Substitutions in a minibinder against a Paenibacillus metallopeptidase

The target was a peptidase M10 metallopeptidase domain-containing protein from an unclassified Paenibacillus.

Target sequence: MKKKILSYVLFVSLLSVPTLTYAHTVTETGSESDGYIIGTHAPTKQPKFWWTPGTDQYWKDRLNAGNNSMYSQTSNNLKVVNGTAFETNNYIEALGKQFDTWVARVVTQQSSGQHKDSWHLQFNTKYEDDYTDSQWNGIAQHELGHVFGLRDLYDSSNSAKLMYGYAGSYSGLKTTDLTGLKKIWGF

Starting binder sequence: DDESEEIDANGNRVTRRTEKLQIKKDGKLVIVTVNVVQRGDELSFYDEDGNEMPADDAMEYIREANELHATDPDEDYEFKTPEAVEELRKKKQQ

Predicted structure:
Amino acid sequence: MKKKILSYVLFVSLLSVPTLTYAHTVTETGSESDGYIIGTHAPTKQPKFWWTPGTDQYWKDRLNAGNNSMYSQTSNNLKVVNGTAFETNNYIEALGKQFDTWVARVVTQQSSGQHKDSWHLQFNTKYEDDYTDSQWNGIAQHELGHVFGLRDLYDSSNSAKLMYGYAGSYSGLKTTDLTGLKKIWGF
Amino acid sequence: DDESEEIDANGNRVTRRTEKLQIKKDGKLVIVTVNVVQRGDELSFYDEDGNEMPADDAMEYIREANELHATDPDEDYEFKTPEAVEELRKKKQQ
């Protein structure tokens, strides 16, 4: 006879790893004409994340390339740091989402004020063959832009920007993308 | 959450935590238990009865719980194909 073992604790919250916060308040949110738009951002400049088990090395290489570009282009300020599932609630993964149209995305799991307290980043392997390795590096950096507080841009005047949400340039931060990050992070 | 730590017979640090994940199944909120175990560099998952779960199944529960409780209405930041973006643009204009 199987025992029904547990007292249920109703858990409204998700993973229980505490998020360390280095508070930074942003009063300007930008616009399409500014070439950056500010949303919520990680609570620290170098948040930790973990790779979900079984994530192919290909995607780790794409993330690492985008992360290195983000770090160098932000004067060594902004990057994500590989940790464990017991150090952070943030994770990165690649999965096939056959019925979804997103190529990659960041999902905010929990937020408080202007902070993305926890998040996950996903590559949609459905589109793996639609982009070159170099383009995937840029897509990875675009998603890191979301982690660090930039929203998508849709006006065609921004078609060359890292944070352009339509097909466009994948070659790293442009001047106004960087201006947006500097306003959030004060570097 | 309950977290414990020990050293196994091979000298590996073993950390474990029980996660009670709230997900939506057939329109109802239900709780799924996932025991998360890290042994050295290896991450594994077990159900309430101690049976090993495939990592993909455990991650699907964790993902569902995280996305159910997402709190920022702007959180669907997506980088779409040109074709998908054009389809979305047409739908938004209707």

All structures and substitution effects described here came from computation, and none was measured in an experiment.

The first variant combined E67L and D72Y and ranked worse than the starting binder. Binder helix residue E67 had formed a salt bridge with target R105 and a hydrogen bond to H120, neither of which a leucine side chain could make. In the following loop, tyrosine at 72 lay against target T108 and S111 but lost the aspartate's hydrogen bond to T40. The binder also shifted on the target. Lost polar contacts may explain the result. The starting binder remained the template, the best design so far and the basis for the next variant.

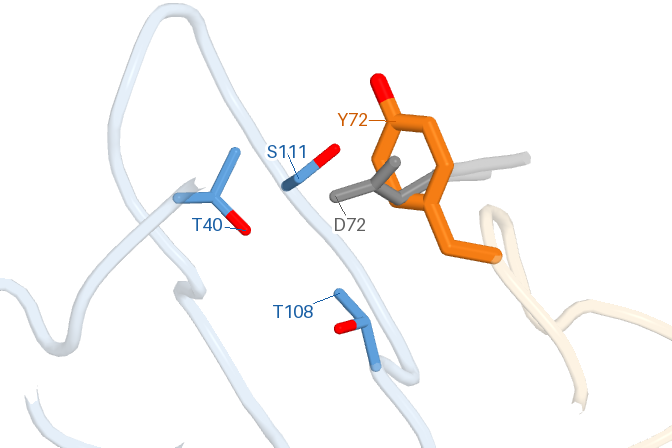
D72Y near target T40, T108 and S111, with the old side chain in gray, the new one in orange and target residues in blue, as in all the close-ups. Each close-up shows one of several predicted models, with close polar atoms joined by dashes; a bond that most other predictions lack is treated as absent in the text.

With A70R and T81S, both in binder loops, predicted binding was improved. A70 had only grazed the target, whereas the longer arginine reached target V107. Serine at 81 kept the threonine's contact with target Y127, gave up V103, and hydrogen-bonded to the backbone of T101 through both main chain and side chain. The binder moved, and its E67 lost the bonds to target R105 and H120, so those were evidently dispensable here. Either substitution could have supplied the gain, and both entered the template.

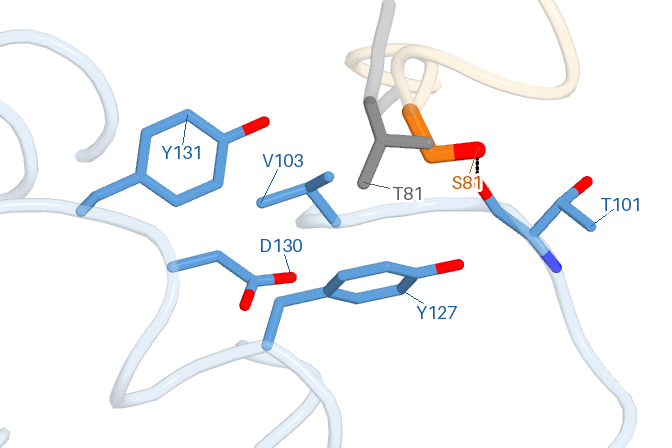
T81S beside target T101, V103 and Y127.

The variant carrying E75P and F79L ranked better. Binder residue 79 sat on a short strand, bonded to the backbone of target V103 and A104, with its side chain in a pocket formed by V103, I139, H142, G165, Y166, A167 and Y170. Leucine kept all these contacts. In the preceding loop, proline at 75 exchanged a salt bridge with target R151 for a backbone hydrogen bond to Y154, and the binder repositioned. Leucine may have fitted more easily, or proline may have stiffened the loop. Both were carried forward.

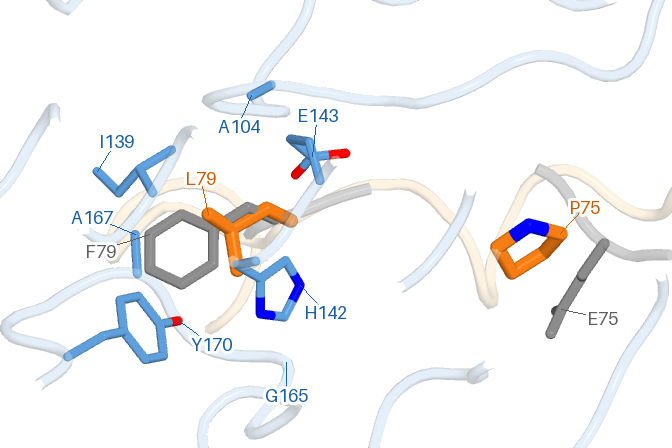
F79L and E75P, with target I139, H142, A167 and Y170.

P73A with D76N left predicted binding essentially unchanged. Neither proline nor alanine at binder loop position 73 touched the target consistently. Nearby, D76 had formed a salt bridge with target R151, while the neutral asparagine rested against Y154 instead. Binder D74 gained a hydrogen bond to target T40, so gains and losses may have balanced. The template was kept.

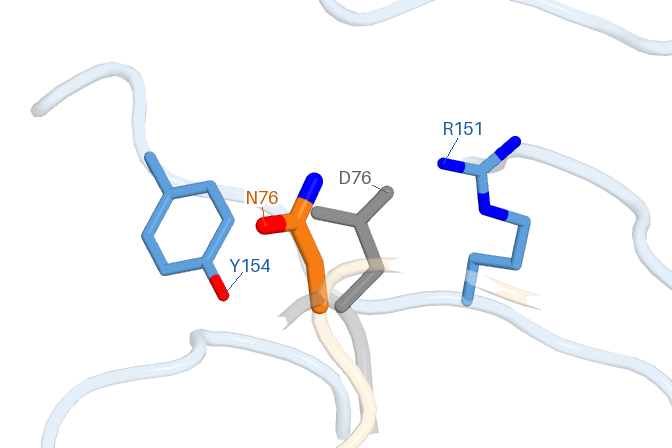
D76N with target R151 and Y154.

Predicted binding was reduced by L79P together with S81A. Proline has no backbone NH to donate, and at strand position 79 it lost the hydrogen bond with target A104, along with pocket contacts including I139 and Y170. Alanine at 81 kept its main-chain bond with target T101 but lacked the hydroxyl that had bonded to T101 and Y127. The binder shifted, and either loss could have contributed. Neither substitution was kept.

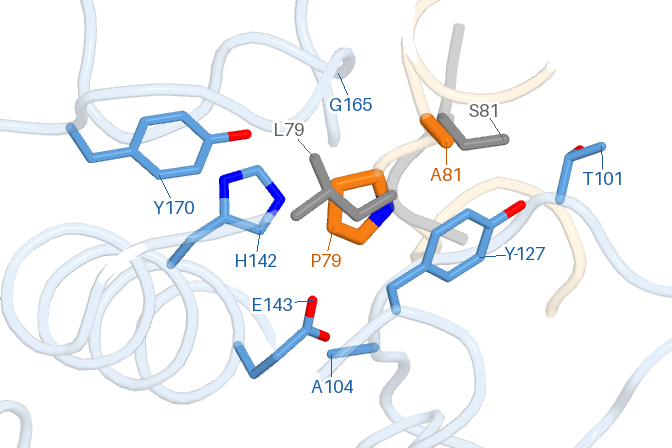
L79P and S81A among target T101, A104, Y127 and H142.

R70K and L79Q gave a variant that ranked far worse. Lysine at loop position 70 touched target Q109 instead of V107. Glutamine at 79 preserved the strand pairing and added hydrogen bonds to target E143, Y170 and the backbone of I139, but lost side-chain contact with V103, G165 and Y166. Burying an amide costs its bonds to water, and the new bonds may not have repaid that cost. The template stood.

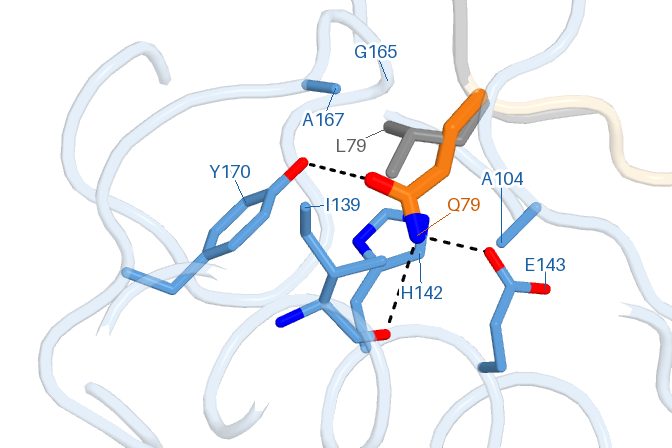
L79Q with target I139, H142, E143 and Y170.

T15L and Q38M, on neighboring binder strands, improved predicted binding. Position 15 touched target F86 before and after, and position 38 likewise kept T84 and F86. The partners stayed the same, but two polar side chains became nonpolar, which plausibly suited the aromatic ring of F86. Farther away, binder D72 gained a backbone bond with target T108. The pair joined the template, with their separate contributions unresolved.

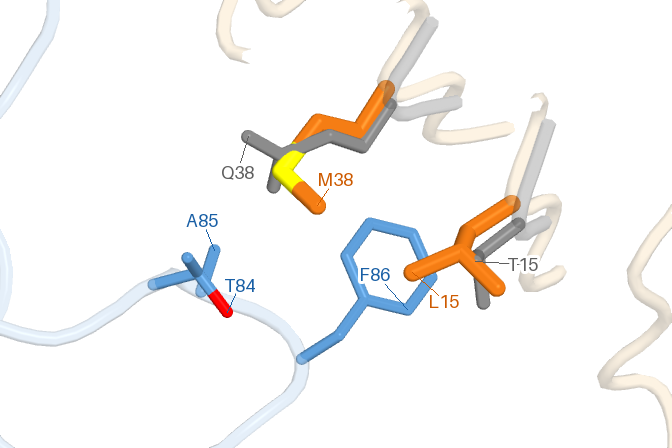
Q38M and T15L beside target T84, A85 and F86.

The combination of E19D and L79I ranked worse and was dropped. Binder strand position 19 had no steady target contact with either acid. Isoleucine at 79 retained the backbone pairing, but touched target E143 and Y170 in place of G165 and Y166. It branches closer to the backbone than leucine and may have fitted the pocket less well. Binder T71 and D72 also lost their backbone bonds with target T108.

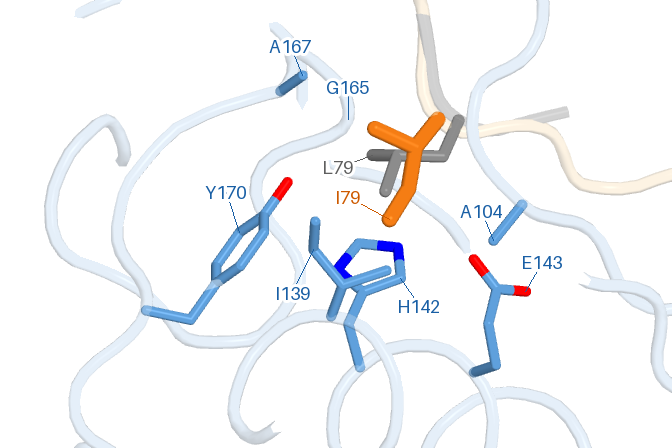
L79I among target I139, H142, E143 and Y170.

For L15H with T71I, predicted binding was reduced. Histidine at 15 still met target F86, though with a more polar side chain. Binder loop residue T71 had made backbone bonds with target T108 and Q109 and a hydrogen bond to S111, whereas isoleucine merely brushed these residues. The loop seemed to lose an anchor, and new salt bridges from binder D74 and D76 to target R151 apparently did not make up the difference. The template was retained.

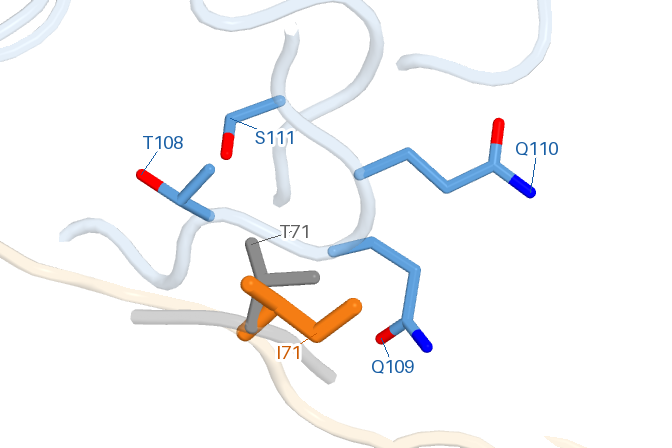
T71I alongside target T108, Q109 and S111.

E3K and E19V together ranked worse. On the binder's first strand, E3 had rested against target F86, but lysine instead contacted L6 and S7 near the target's N-terminus. Valine at 19 reached L10 in the same segment. These new contacts may have been a poor trade for coverage of F86, and both substitutions were discarded.

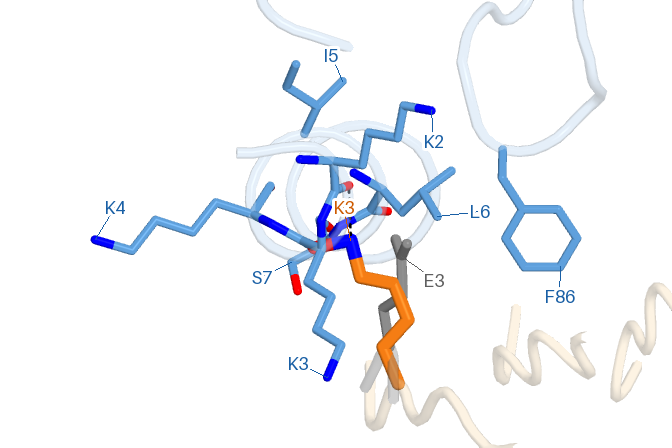
E3K with target L6, S7 and F86.

The variant with A55L and E87L, one in each binder helix, also ranked worse. Leucine at 55 touched target P53 just as alanine had, and position 87 stayed at the fringe of target T101. The added hydrophobic bulk found no new partner, but the contacts did not explain the decline. Neither was adopted.

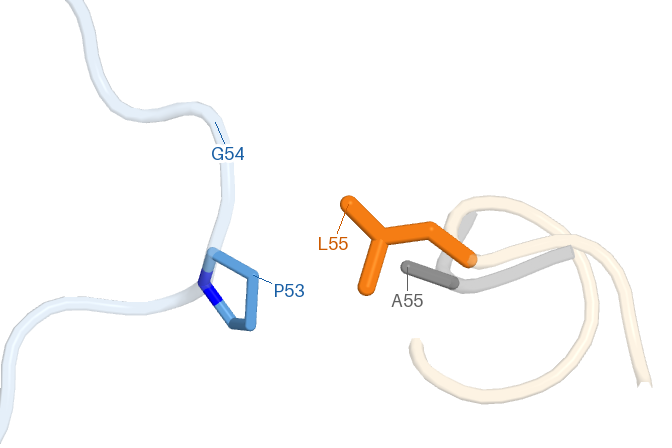
A55L next to target P53 and G54.

Pairing E3D with L79I reduced predicted binding. The shorter aspartate at 3 hardly reached target F86. Isoleucine at 79 again exchanged target G165 and Y166 for E143 and Y170, and binder T71 and D72 again lost backbone bonds with target T108. A second decline with a different partner strengthened the case against isoleucine, although it was never tested alone. The template stayed in place.

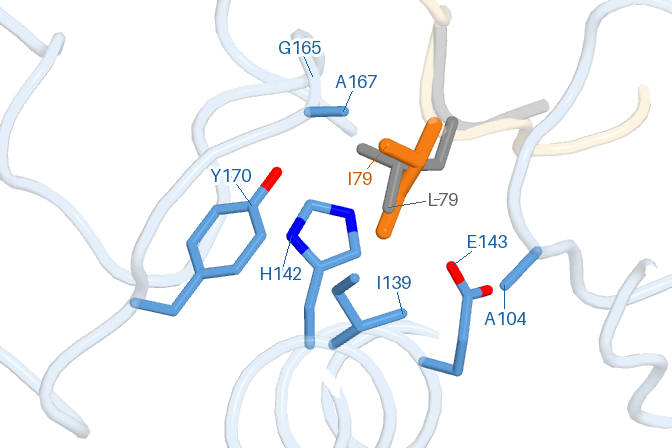
L79I with target A104, H142, E143 and Y170.

L79M with K80N ranked far worse and was rejected. Methionine at 79 kept the backbone pairing and touched target I139, H142 and A167, but lost side-chain contact with V103, G165 and Y166. Next along the binder strand, K80 had hydrogen-bonded to target Y154 and lain against both Y154 and Y166. Asparagine retained only the backbone bonds with G165 and A167. Long lysine side chains can cover aromatic rings, and losing that cover probably compounded the looser pocket fit.

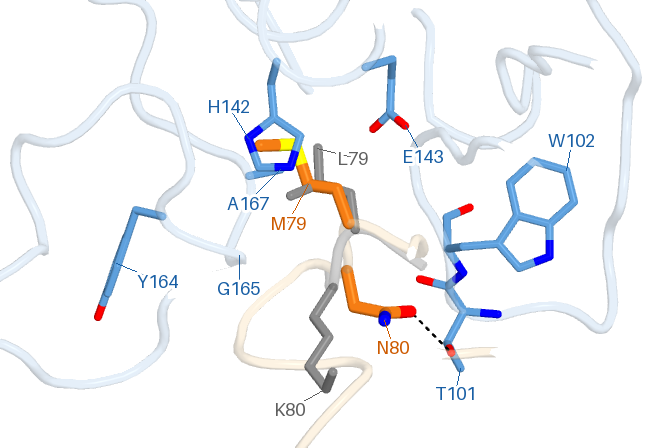
L79M and K80N near target H142, Y164, G165 and A167.

Predicted binding was reduced with L43M and R70K. Methionine at binder strand position 43 met the same target residues as leucine, W50, P53 and A85. Lysine at 70 stayed close to the like-charged target R105 and kept V107, but lost Q109. These small differences offered no clear explanation, though both variants containing R70K had now ranked lower. The template was left as it was.

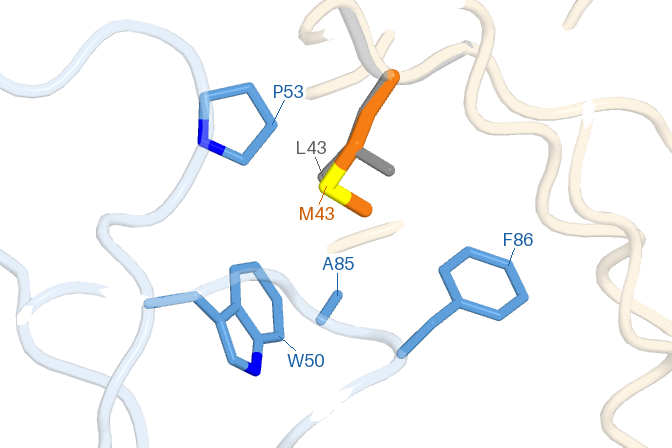
L43M among target W50, P53, A85 and F86.

The M59T and L79T variant ranked far worse. Binder helix residue M59 had spanned target W50, T52 and P53, while threonine reached only T52. Threonine at 79 hydrogen-bonded to target H142 and E143 but lost side-chain contact with V103, I139, G165 and Y166. Shorter, more polar residues probably left both sites underfilled, and neither was kept.

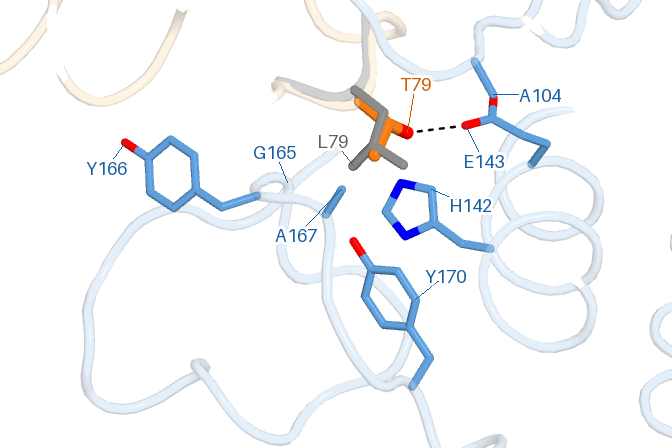
L79T with target H142, E143, G165 and Y166.

D76I combined with V85M ranked worse. Binder loop position 76 moved from target Y154 to V107, while binder R70 lost its own contact with V107 and T71 lost its backbone bond with target T108. Methionine at helix position 85 touched target Y166, as valine had. A rearranged loop may have been responsible, and the template was retained.

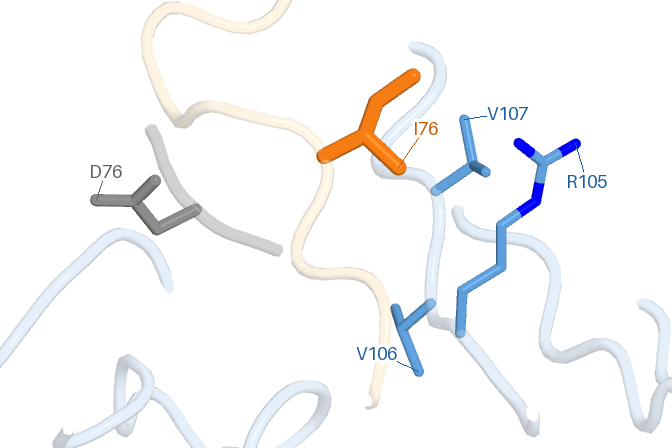
D76I near target R105, V106 and V107, with the old binder laid onto the new pose.

The best design overall carried T15L, Q38M, A70R, E75P, F79L and T81S. It ranked far better than the starting binder, and its interface was predicted with confidence.

Final binder sequence: DDESEEIDANGNRVLRRTEKLQIKKDGKLVIVTVNVVMRGDELSFYDEDGNEMPADDAMEYIREANELHRTDPDPDYELKSPEAVEELRKKKQQ

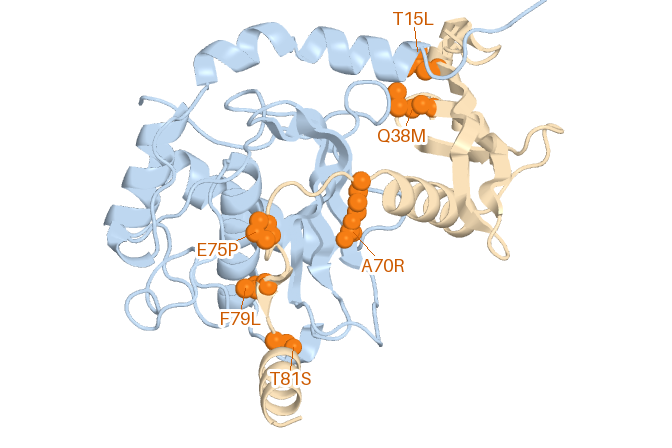
The final complex, with the target in pale blue, the binder in pale orange and the side chains that differ from the start as orange spheres.

Although substitutions were only tested in pairs, the predictions favored a consistent arrangement. A short binder strand paired with the backbone of target V103, A104, G165 and A167 and placed leucine at 79 in the pocket by I139 and H142. Designs with phenylalanine, isoleucine, methionine, proline, glutamine or threonine there all ranked lower, suggesting that both shape and nonpolar character mattered. Beside it, the predictions favored lysine at 80 against target Y154 and Y166, and serine at 81 bonding to T101 and Y127. In the preceding loop they favored arginine at 70, proline at 75, and threonine at 71 anchored to target T108, Q109 and S111.

On the other part of the interface, the predictions favored nonpolar cover, with binder L15 and M38 joining E3 around target F86, and binder L43 and M59 against target W50 and P53. The changes to avoid were polar residues or proline at 79, loss of the hydroxyls at 71 and 81, shorter side chains at 59 and 80, and hydrophobic bulk that reached no new target surface.